# Nanobody edits against an acyl carrier protein

The target is an acyl carrier protein from an unclassified member of the Elusimicrobiota.

Target sequence: MTREEIVEEVNKILAEQFELDPAGLKEPGTKLQEELGLDSLDAVDIVVTMEKKFGCRIQEAEAREIRTLNQLYDCINKLKNP

Starting nanobody sequence: QVQLQESGGGLVQPGGSLRLSCAASGSIFNITLMGWYRQTPGNQRELVATIRRTGYLRYADSLKGRFTISRENAENTVYLQMNSLKPEDTAIYYCKYRILSPGVGSYHYWGQGTQVTVSS

Predicted complex (target, then binder):
């Protein structure tokens, strides 16, 4: 998958399954907790959802580094395109 | 298993107010989001308002602050205060909870719906 395809699919999941406003997903630097109101339960939920969607495994250490949309895209991109 | 039941719907004149509530029963933990949607015949359900576990709010743009979502954390109850009601607000109103099951993911639970009718 290209990085652009990953961004599109991740944002679709966030908008449709996590009820996030698509307008709030336009900036890659957007902070998941501070700007989108996502907490530690949401973080677990997002990780599990992305693992199932992309058929990958996100290690706990990797998941803890995810603070922004861009970092989420980067994490999935590295796992899908090693 | 989680069951959701809406209440507070009914018939109201234009300009009136209603307060909807949604109570949850069953095995309830890890609620990450509560919300309200509405549906008219022949149309898809549309988002009205959501409130996250963090308190983060989202409203449909078209409501212009006429509706307010709130919750009671101790009771797992969500409310929708609807003011300045218009005939266009006539719909079945559904509550929705998003519940995280550790190791599995999230489940989406819907109530049975409550009819709101705004008519003279």
């Amino acid at each position: 998958m290209t990085r652009e395809e990953i961004v599109e699919e991740v944002n679709k999941i966030l908008a449709e399954q996590f009820e996030l406003d698509p307008a709030g997903l336009k900036e890659p630097g957007t902070k998941l907790q501070e700007e989108l109101g996502l907490d530690s339960l949401d973080a677990v939920d997002i990780v599990v959802t992305m693992e199932k969607k992309f058929g990958c495994r996100i290690q706990e250490a990797e998941a803890r580094e995810i603070r922004t949309l861009n970092q989420l895209y980067d994490c999935i991109n590295k796992l899908k395109n090693p | 298993q989680v069951q959701l039941q809406e209440s507070g719907g009914g018939l109201v004149q234009p300009g009136g107010s209603l307060r909807l509530s949604c109570a949850a029963s069953g095995s309830i933990f890890n609620i990450t989001l509560m919300g309200w949607y509405r549906q008219t015949p022949g149309n898809q359900r549309e988002l009205v308002a959501t409130i996250r576990r963090t308190g983060y709010l989202r409203y449909a743009d078209s409501l212009k602050g006429r509706f307010t979502i709130s919750r009671e954390n101790a009771e797992n109850t969500v409310y929708l205060q609807m003011n300045s009601l218009k005939p266009e607000d006539t719909a079945i109103y559904y509550c929705k909870y998003r519940i995280l099951s550790p190791g599995v993911g999230s489940y989406h639970y819907w109530g049975q719906g409550t009819q709101v009718t705004v008519s003279s």

Every structure and every outcome below is computed by a structure prediction model; none has been tested by experiment.

## Thr54Asn/Tyr56Asn

Relative to the reference, meaning the best design so far, would Thr54Asn/Tyr56Asn in the second binding loop (CDR2) be expected to raise or lower binding to the target?

Result: Lower it, most likely, so neither edit is kept. Residues are numbered sequentially along each chain. In the reference, the side chain of Thr54 hydrogen-bonds to the backbone of the target's Gly37 and touches Gly37 and Asp39. Tyr56 lies against Leu36 and Gly37. Asn54 keeps the hydrogen bond but loses contact with Gly37, while Asn56 loses Leu36. A small polar side chain probably replaces the tyrosine ring poorly beside a leucine, though the two edits came together and their shares can't be separated.

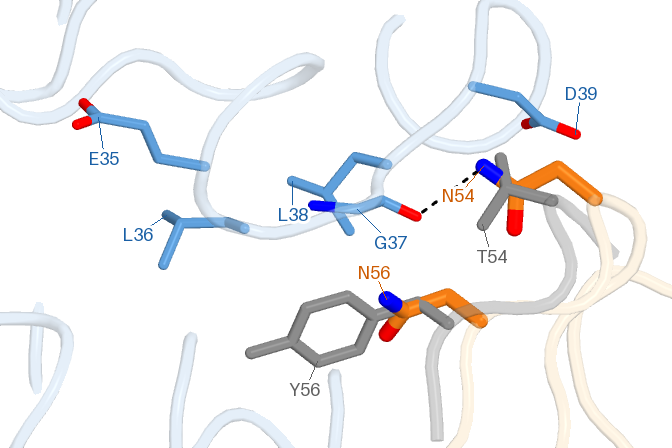
Close-up of Thr54Asn/Tyr56Asn, with the old side chains in gray, the new ones in orange and the target's Glu35, Leu36, Gly37, Leu38 and Asp39 in blue. In every panel, a dashed line is a polar contact in that particular model; only those that persist from model to model count as bonds in the text.

## Asn30Ala/Arg53Ile

If we introduced Asn30Ala in CDR1 and Arg53Ile in CDR2, should we expect the binder to improve?

Result: No, expect a decline; the starting design remains the reference. Asn30 rests on the target's Leu41, and alanine hardly reaches it. Arg53 forms a salt bridge with Asp39 and also touches Leu41; isoleucine keeps only a marginal contact with Asp39. Elsewhere, the binder's Leu100 loses Val44. The likely reason is that isoleucine has no charge to offer an aspartate, but the pair was tried together, so the blame can't be assigned.

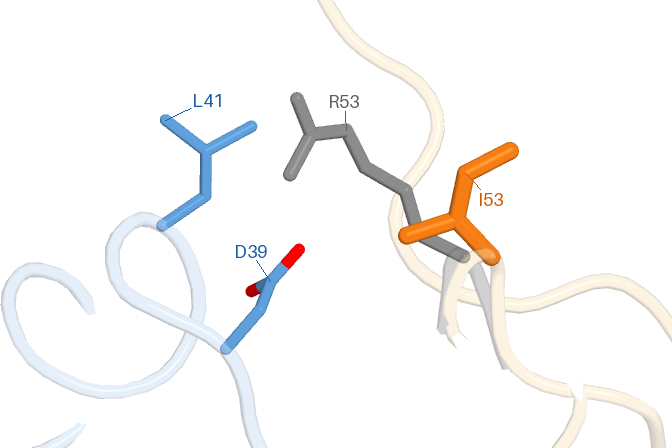
Close-up of Arg53Ile near the target's Asp39 and Leu41.

## Tyr56Glu

Is the Tyr56Glu variant, changed in CDR2, going to bind the target worse?

Result: Yes, worse, according to the prediction, and tyrosine stays. Tyr56 touches the target's Leu36 and Gly37, whereas Glu56 touches only Gly37. A charged carboxylate is probably a poor partner for Leu36, and this edge of the target also carries acidic residues that would not welcome another negative charge.

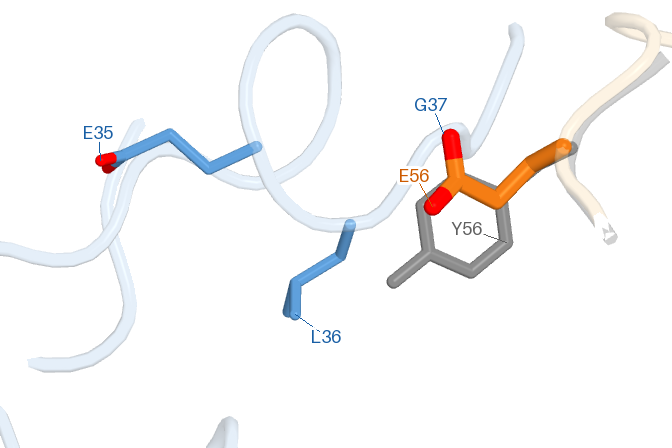
Close-up of Tyr56Glu with the target's Glu35, Leu36 and Gly37.

## Arg52Phe

Tell me whether Arg52Phe, another CDR2 edit, leaves the binder binding the target better or worse than the reference.

Result: Much worse, by prediction, and the edit is dropped. Arg52 does several jobs at once: its side chain hydrogen-bonds to the backbone of the target's Phe18, it lies against Leu38, and it forms a salt bridge with Asp42. With phenylalanine, the model gives no placement reliable enough to read contacts from. Phenylalanine is bulky but uncharged, so it cannot supply the salt bridge, which probably matters here.

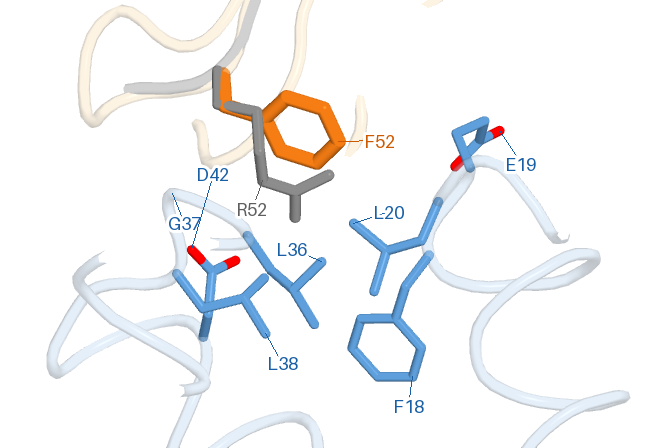
Arg52Phe laid onto the earlier design's pose, with the target's Phe18, Glu19, Leu20, Leu36, Gly37, Leu38 and Asp42.

## Tyr56Gly

Were the binder to carry Tyr56Gly, how would it fare against the target relative to the reference?

Result: Likely worse than the reference, which is unchanged. Tyr56 covers the target's Leu36 and Gly37; Gly56 keeps no lasting contact with the target at all. Glycine has no side chain, so the simplest inference is that the surface once covered by the ring is left bare.

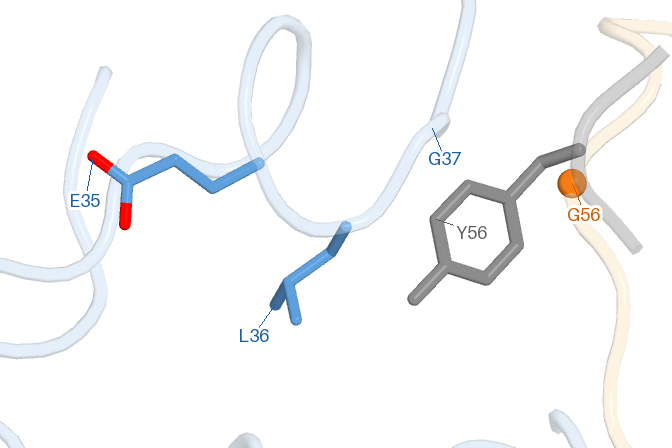
Close-up of Tyr56Gly beside the target's Glu35, Leu36 and Gly37.

## Leu100Ile

How does Leu100Ile, in the long third loop (CDR3), alter the way the binder recognises the target?

Result: Recognition is predicted to be essentially unchanged, and the edit is not carried forward. Leu100 touches the target's Leu41, Val44 and Asp45. Ile100 keeps Leu41 and Asp45 but gives up Val44. Arg52 also loses its contact with Leu38, and Val104 loses the hydrogen bond its backbone makes to Lys52. Isoleucine is as greasy as leucine and similar in size, which may be why these losses cost so little.

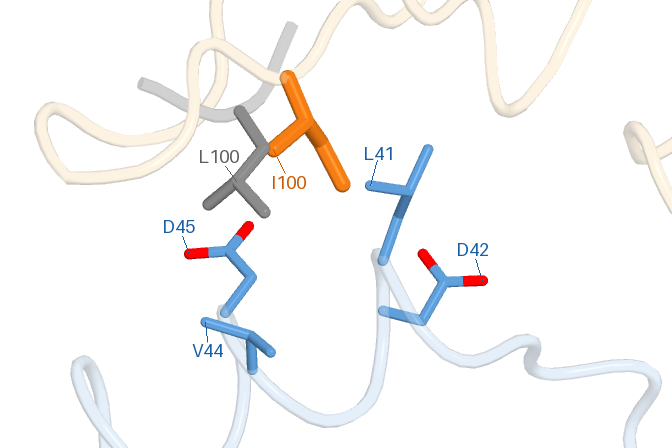
Close-up of Leu100Ile with the target's Leu41, Asp42, Val44 and Asp45.

## Arg52Asp

Relative to the reference, would Arg52Asp be expected to raise or lower binding to the target?

Result: Lower it, most likely, and by a wide margin; arginine is retained. The edit puts at risk the hydrogen bond to the backbone of Phe18, the contact with Leu38 and the salt bridge with Asp42. The predicted complex is too uncertain to show what Asp52 does instead. Still, the charge is reversed opposite an acidic residue of the target, so repulsion in place of attraction is a reasonable inference.

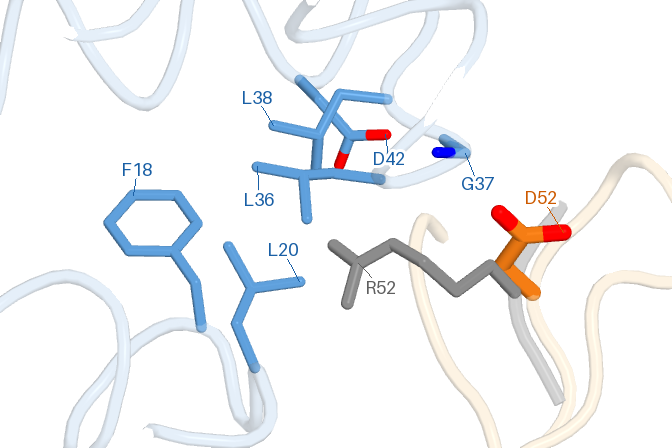
Arg52Asp laid onto the earlier design's pose, with the target's Phe18, Leu20, Leu36, Gly37, Leu38 and Asp42.

## Tyr56Lys

If we introduced Tyr56Lys, should we expect the binder to improve?

Result: No, expect no meaningful change, so tyrosine remains in the reference. Lys56 keeps both of tyrosine's contacts, Leu36 and Gly37, and its side chain adds a hydrogen bond to the backbone of the target's Glu35. Unlike asparagine, glutamate or glycine here, lysine still covers Leu36, probably because its chain is long enough, and its positive charge suits an acidic neighbourhood.

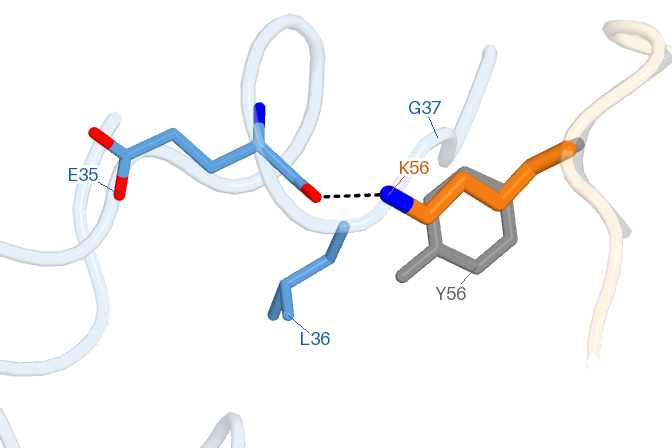
Close-up of Tyr56Lys with the target's Glu35, Leu36 and Gly37.

## Leu33Val

Is the Leu33Val variant, changed in CDR1, going to bind the target worse?

Result: No, better, by prediction. Val33 joins the reference. The gain does not come from the residue's own contact: Leu33 rests against the target's Glu19, and Val33 only grazes it. The new contacts are in CDR3, where Arg98 now touches Gln17 and hydrogen-bonds to Thr49, and the side chain of His108 hydrogen-bonds to the backbone of Gln17. Perhaps the smaller valine lets neighbouring residues settle closer to the target.

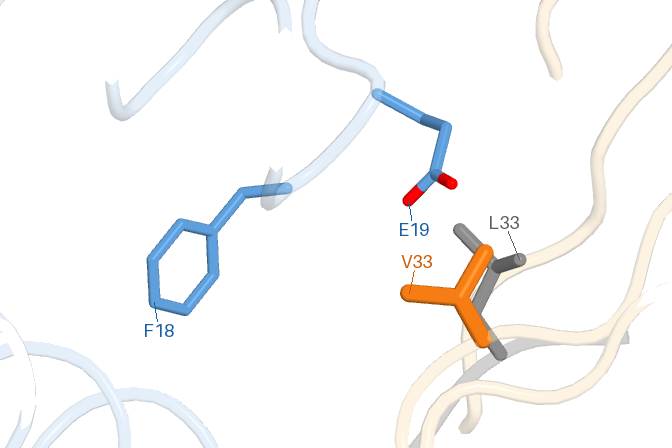
Close-up of Leu33Val with the target's Phe18 and Glu19.

## Arg98Met

Tell me whether Arg98Met, in CDR3, leaves the binder binding the target better or worse than the reference.

Result: Much worse, by prediction, and Arg98 stays. Arg98 forms a salt bridge with the target's Asp45, hydrogen-bonds to Thr49 and to the backbone of Gln17, and touches Gln17 and Phe18. Met98 only touches Phe18 and Glu19. New salt bridges appear from Arg53 to Asp42 and from Arg58 to Asp21, and Leu100 reaches Phe18, but Thr32, Thr50 and Arg52 each lose a contact. Methionine is uncharged, and the gains elsewhere evidently don't make up for that.

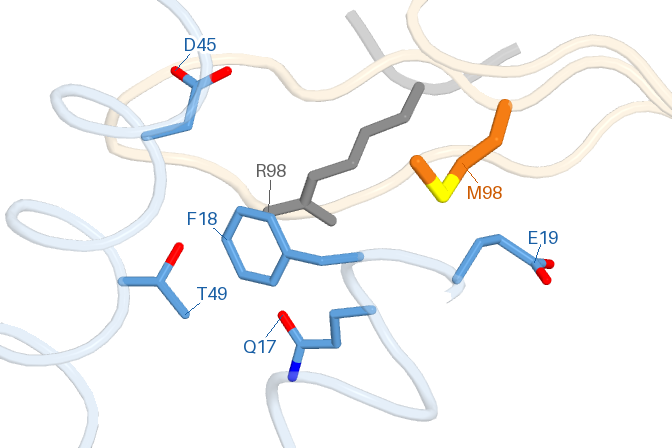
Close-up of Arg98Met with the target's Gln17, Phe18, Glu19, Asp45 and Thr49.

## Thr54His

Were the binder to carry Thr54His, how would it fare against the target relative to the reference?

Result: Likely far worse than the reference, which keeps threonine. The contacts do not explain this. His54 retains the side-chain hydrogen bond to the backbone of the target's Gly37, still touches Gly37 and Asp39, and even adds Leu38. Histidine is much larger than threonine, so crowding is a possible cause, but the model shows no direct sign of it.

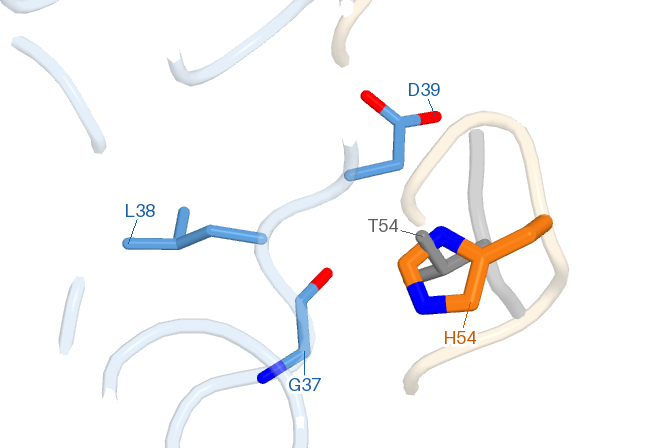
Close-up of Thr54His with the target's Gly37, Leu38 and Asp39.

## Leu100Asp/His108Val

How does Leu100Asp/His108Val, a double edit in CDR3, alter the way the binder recognises the target?

Result: Recognition is predicted to worsen greatly, and both edits are left out. Leu100 covers the target's Leu41, Val44 and Asp45; Asp100 instead brings a negative charge close to Asp45. His108 touches Gln17 and hydrogen-bonds to its backbone, while Val108 makes no lasting contact. Tyr37, Arg52 and Arg98 each lose an interaction too. Repulsion between the two aspartates is a likely contributor, but the edits were not tested separately.

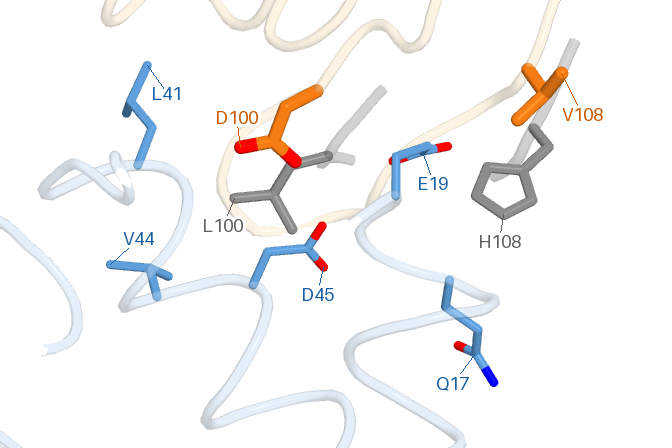
Close-up of Leu100Asp/His108Val with the target's Gln17, Glu19, Leu41, Val44 and Asp45.

## Arg53His/Tyr56Phe

Relative to the reference, would Arg53His/Tyr56Phe, both in CDR2, be expected to raise or lower binding to the target?

Result: Raise it, most likely, and both edits join Val33 in the reference. Arg53 has a salt bridge with the target's Asp39 and touches Leu41. His53 exchanges the salt bridge for hydrogen bonds to Asp39 and Asp42 and keeps Leu41. Phe56 holds on to Leu36 and Gly37 and also reaches Glu35. Arg58 loses a hydrogen bond to the backbone of Leu20. An aromatic ring without a hydroxyl probably suits Leu36 well, though the gain belongs to the pair and can't be divided.

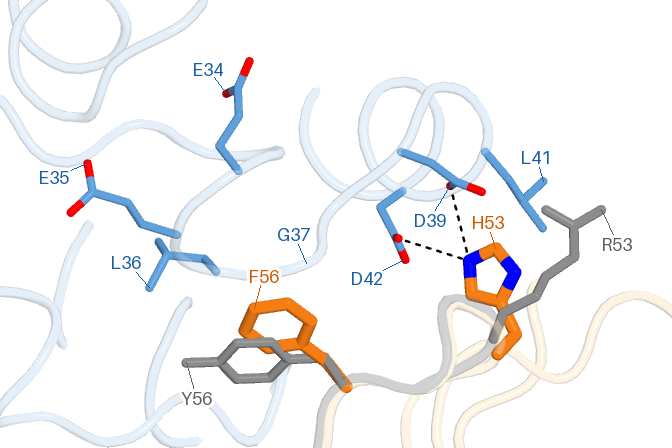
Close-up of Arg53His/Tyr56Phe with the target's Glu34, Glu35, Leu36, Gly37, Asp39, Leu41 and Asp42.

## Lys96Asn/Ser106Tyr

If we introduced Lys96Asn/Ser106Tyr in CDR3, should we expect the binder to improve?

Result: No, expect a steep decline, with the reference left as it was. Lys96 forms a salt bridge with the target's Glu19, and Ser106 hydrogen-bonds to Asp45. Once both are changed, the modelled complex is too poorly defined for the new contacts to be trusted. Asparagine lacks lysine's charge and tyrosine is far larger than serine; either could do harm, and this round cannot say which does.

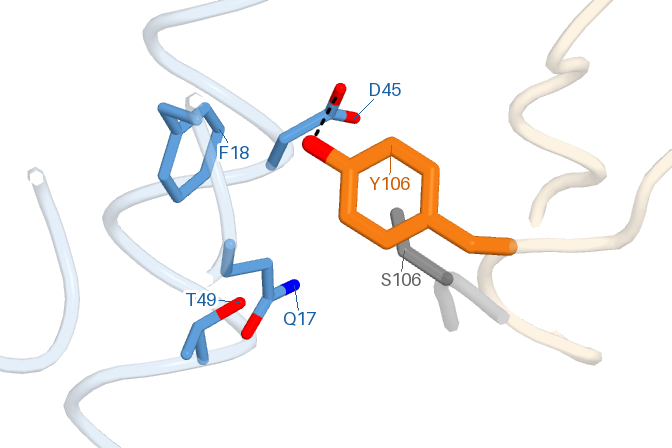
Close-up of Ser106Tyr with the target's Gln17, Phe18, Asp45 and Thr49.

## Val33Leu

Is the Val33Leu variant, which restores the original CDR1 residue, going to bind the target worse?

Result: Yes, worse, the model predicts, so valine stays. In the current reference Val33 rests against the target's Glu19, and Leu33 does the same. What changes is in CDR3, where Arg98 loses its contact with Gln17. That same contact appeared when valine first came in, which fits the idea that the smaller side chain helps its neighbours.

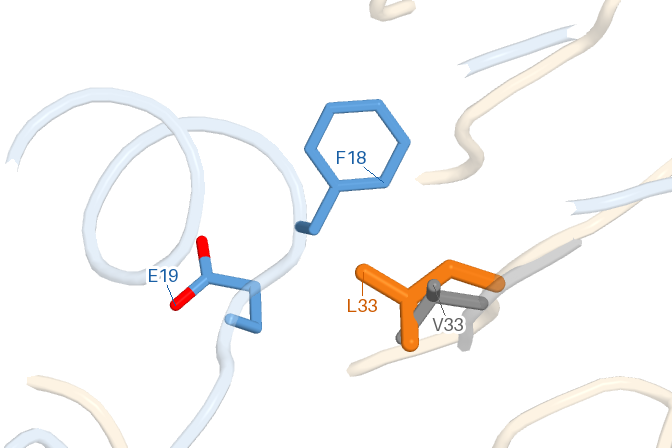
Close-up of Val33Leu with the target's Phe18 and Glu19.

## Arg58Glu

Tell me whether Arg58Glu, at the far end of CDR2, leaves the binder binding the target better or worse than the reference.

Result: Much worse, by prediction, and the edit is rejected. The side chain of Arg58 hydrogen-bonds to the backbone of the target's Glu19, and the residue touches Leu20 and Asp21. For Glu58 the model offers no dependable pose, so its contacts remain unknown. Swapping a positive charge for a negative one beside Asp21 probably creates repulsion.

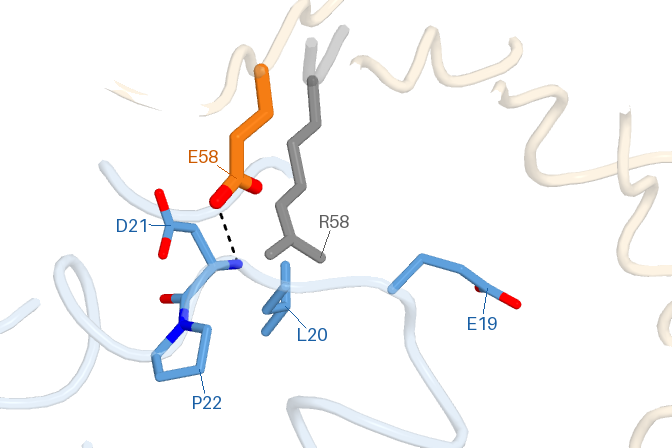
Close-up of Arg58Glu with the target's Glu19, Leu20, Asp21 and Pro22.

## Thr54Ser

Were the binder to carry Thr54Ser, how would it fare against the target relative to the reference?

Result: Likely better than the reference, which now takes on Ser54. The serine side chain keeps the hydrogen bond to the backbone of the target's Gly37, and the residue's own backbone gains one to Asp39. Contact with Asp39 remains, while that with Gly37 goes. There are small losses elsewhere: His53 no longer bonds to Asp42, Arg58 leaves Leu20 and Leu100 leaves Leu41. Serine is smaller than threonine but keeps the hydroxyl, which may allow a closer fit.

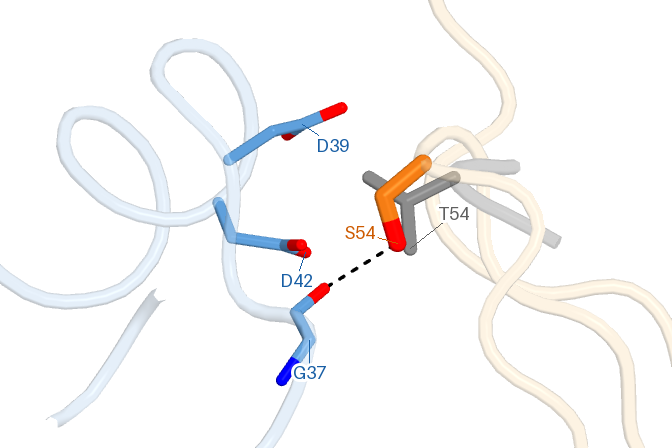
Close-up of Thr54Ser with the target's Gly37, Asp39 and Asp42.

## Arg58Ala

How does Arg58Ala alter the way the binder recognises the target?

Result: Recognition is predicted to worsen greatly, and arginine stays. Arg58 hydrogen-bonds to the backbone of the target's Glu19 and touches Asp21; Ala58 keeps no steady contact. Leu47 moves onto Asp21, and Arg52 picks up the backbone of Glu19 and touches Gly37, but Asn30, Tyr37 and Thr50 all lose interactions. Alanine is too short and has no charge, so the neighbours probably replace only part of what arginine did.

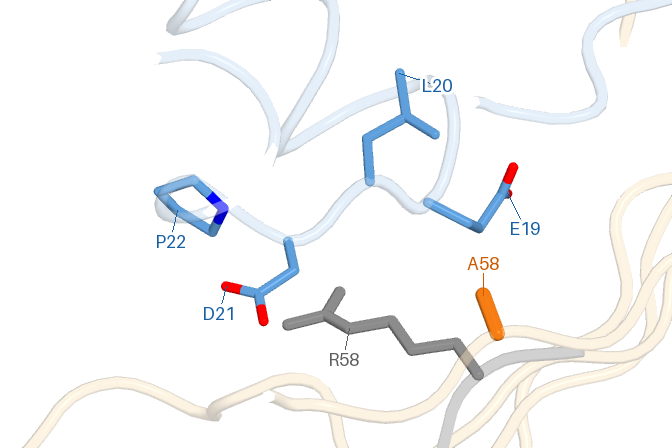
Close-up of Arg58Ala with the target's Glu19, Leu20, Asp21 and Pro22.

## Arg52Leu

Relative to the reference, would Arg52Leu be expected to raise or lower binding to the target?

Result: Lower it, most likely, and severely, so the reference stands. Arg52 still holds the backbone of the target's Phe18, Leu38 and Asp42. With leucine the binder is modelled in a different pose, where Leu52 touches Val48 and Lys52 instead. Leucine cannot form the salt bridge with Asp42, and losing that charge probably helps to undo the original arrangement.

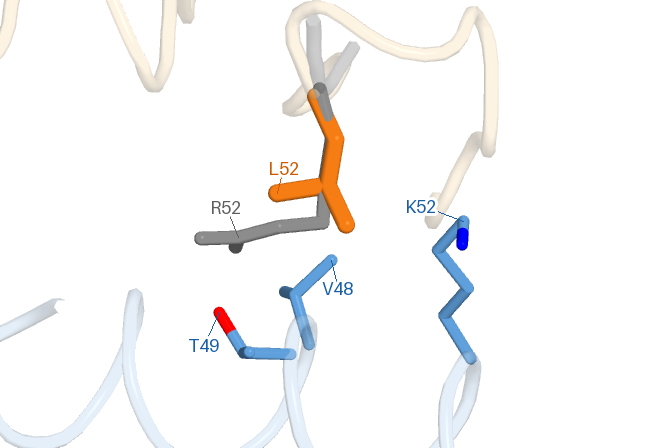
Arg52Leu in its new pose, with the old binder laid onto it and the target's Val48, Thr49 and Lys52.

## The final design

The best design overall carries Leu33Val, Arg53His, Thr54Ser and Tyr56Phe, and is predicted to bind far better than the starting nanobody.

Final nanobody sequence: QVQLQESGGGLVQPGGSLRLSCAASGSIFNITVMGWYRQTPGNQRELVATIRHSGFLRYADSLKGRFTISRENAENTVYLQMNSLKPEDTAIYYCKYRILSPGVGSYHYWGQGTQVTVSS

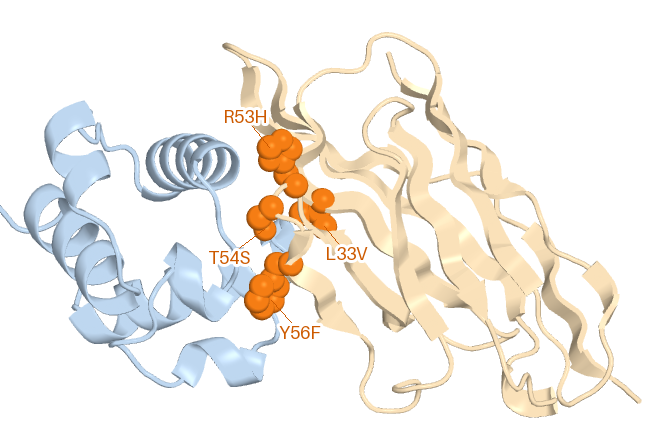
The whole final complex, with the target in pale blue, the binder in pale orange and the side chains that differ from the start as orange spheres.

## What does this target want from a binder?

The predictions favor positive charge facing the target's acidic surface. Arg52, Arg58 and Arg98 appear to carry the interface, and every replacement tried at them is predicted to be far worse. Lys96 and Ser106 are best left alone, although they were only changed together.

At position 56, the side chain should cover the target's Leu36. Phenylalanine is part of a winning pair, and tyrosine and lysine also serve; glycine and glutamate fall short, as does asparagine in its double edit. Position 54 favors a small hydroxyl residue, serine over threonine, and histidine there is best avoided.

Position 33 favors valine over leucine, a preference seen in both directions. Position 53 should keep a polar partner for Asp39: histidine does well alongside Phe56, while isoleucine fails alongside Ala30. At position 100, a greasy side chain such as leucine or isoleucine suits the target, and an acidic one near Asp45 looks unwise, though aspartate was tried only together with the loss of His108.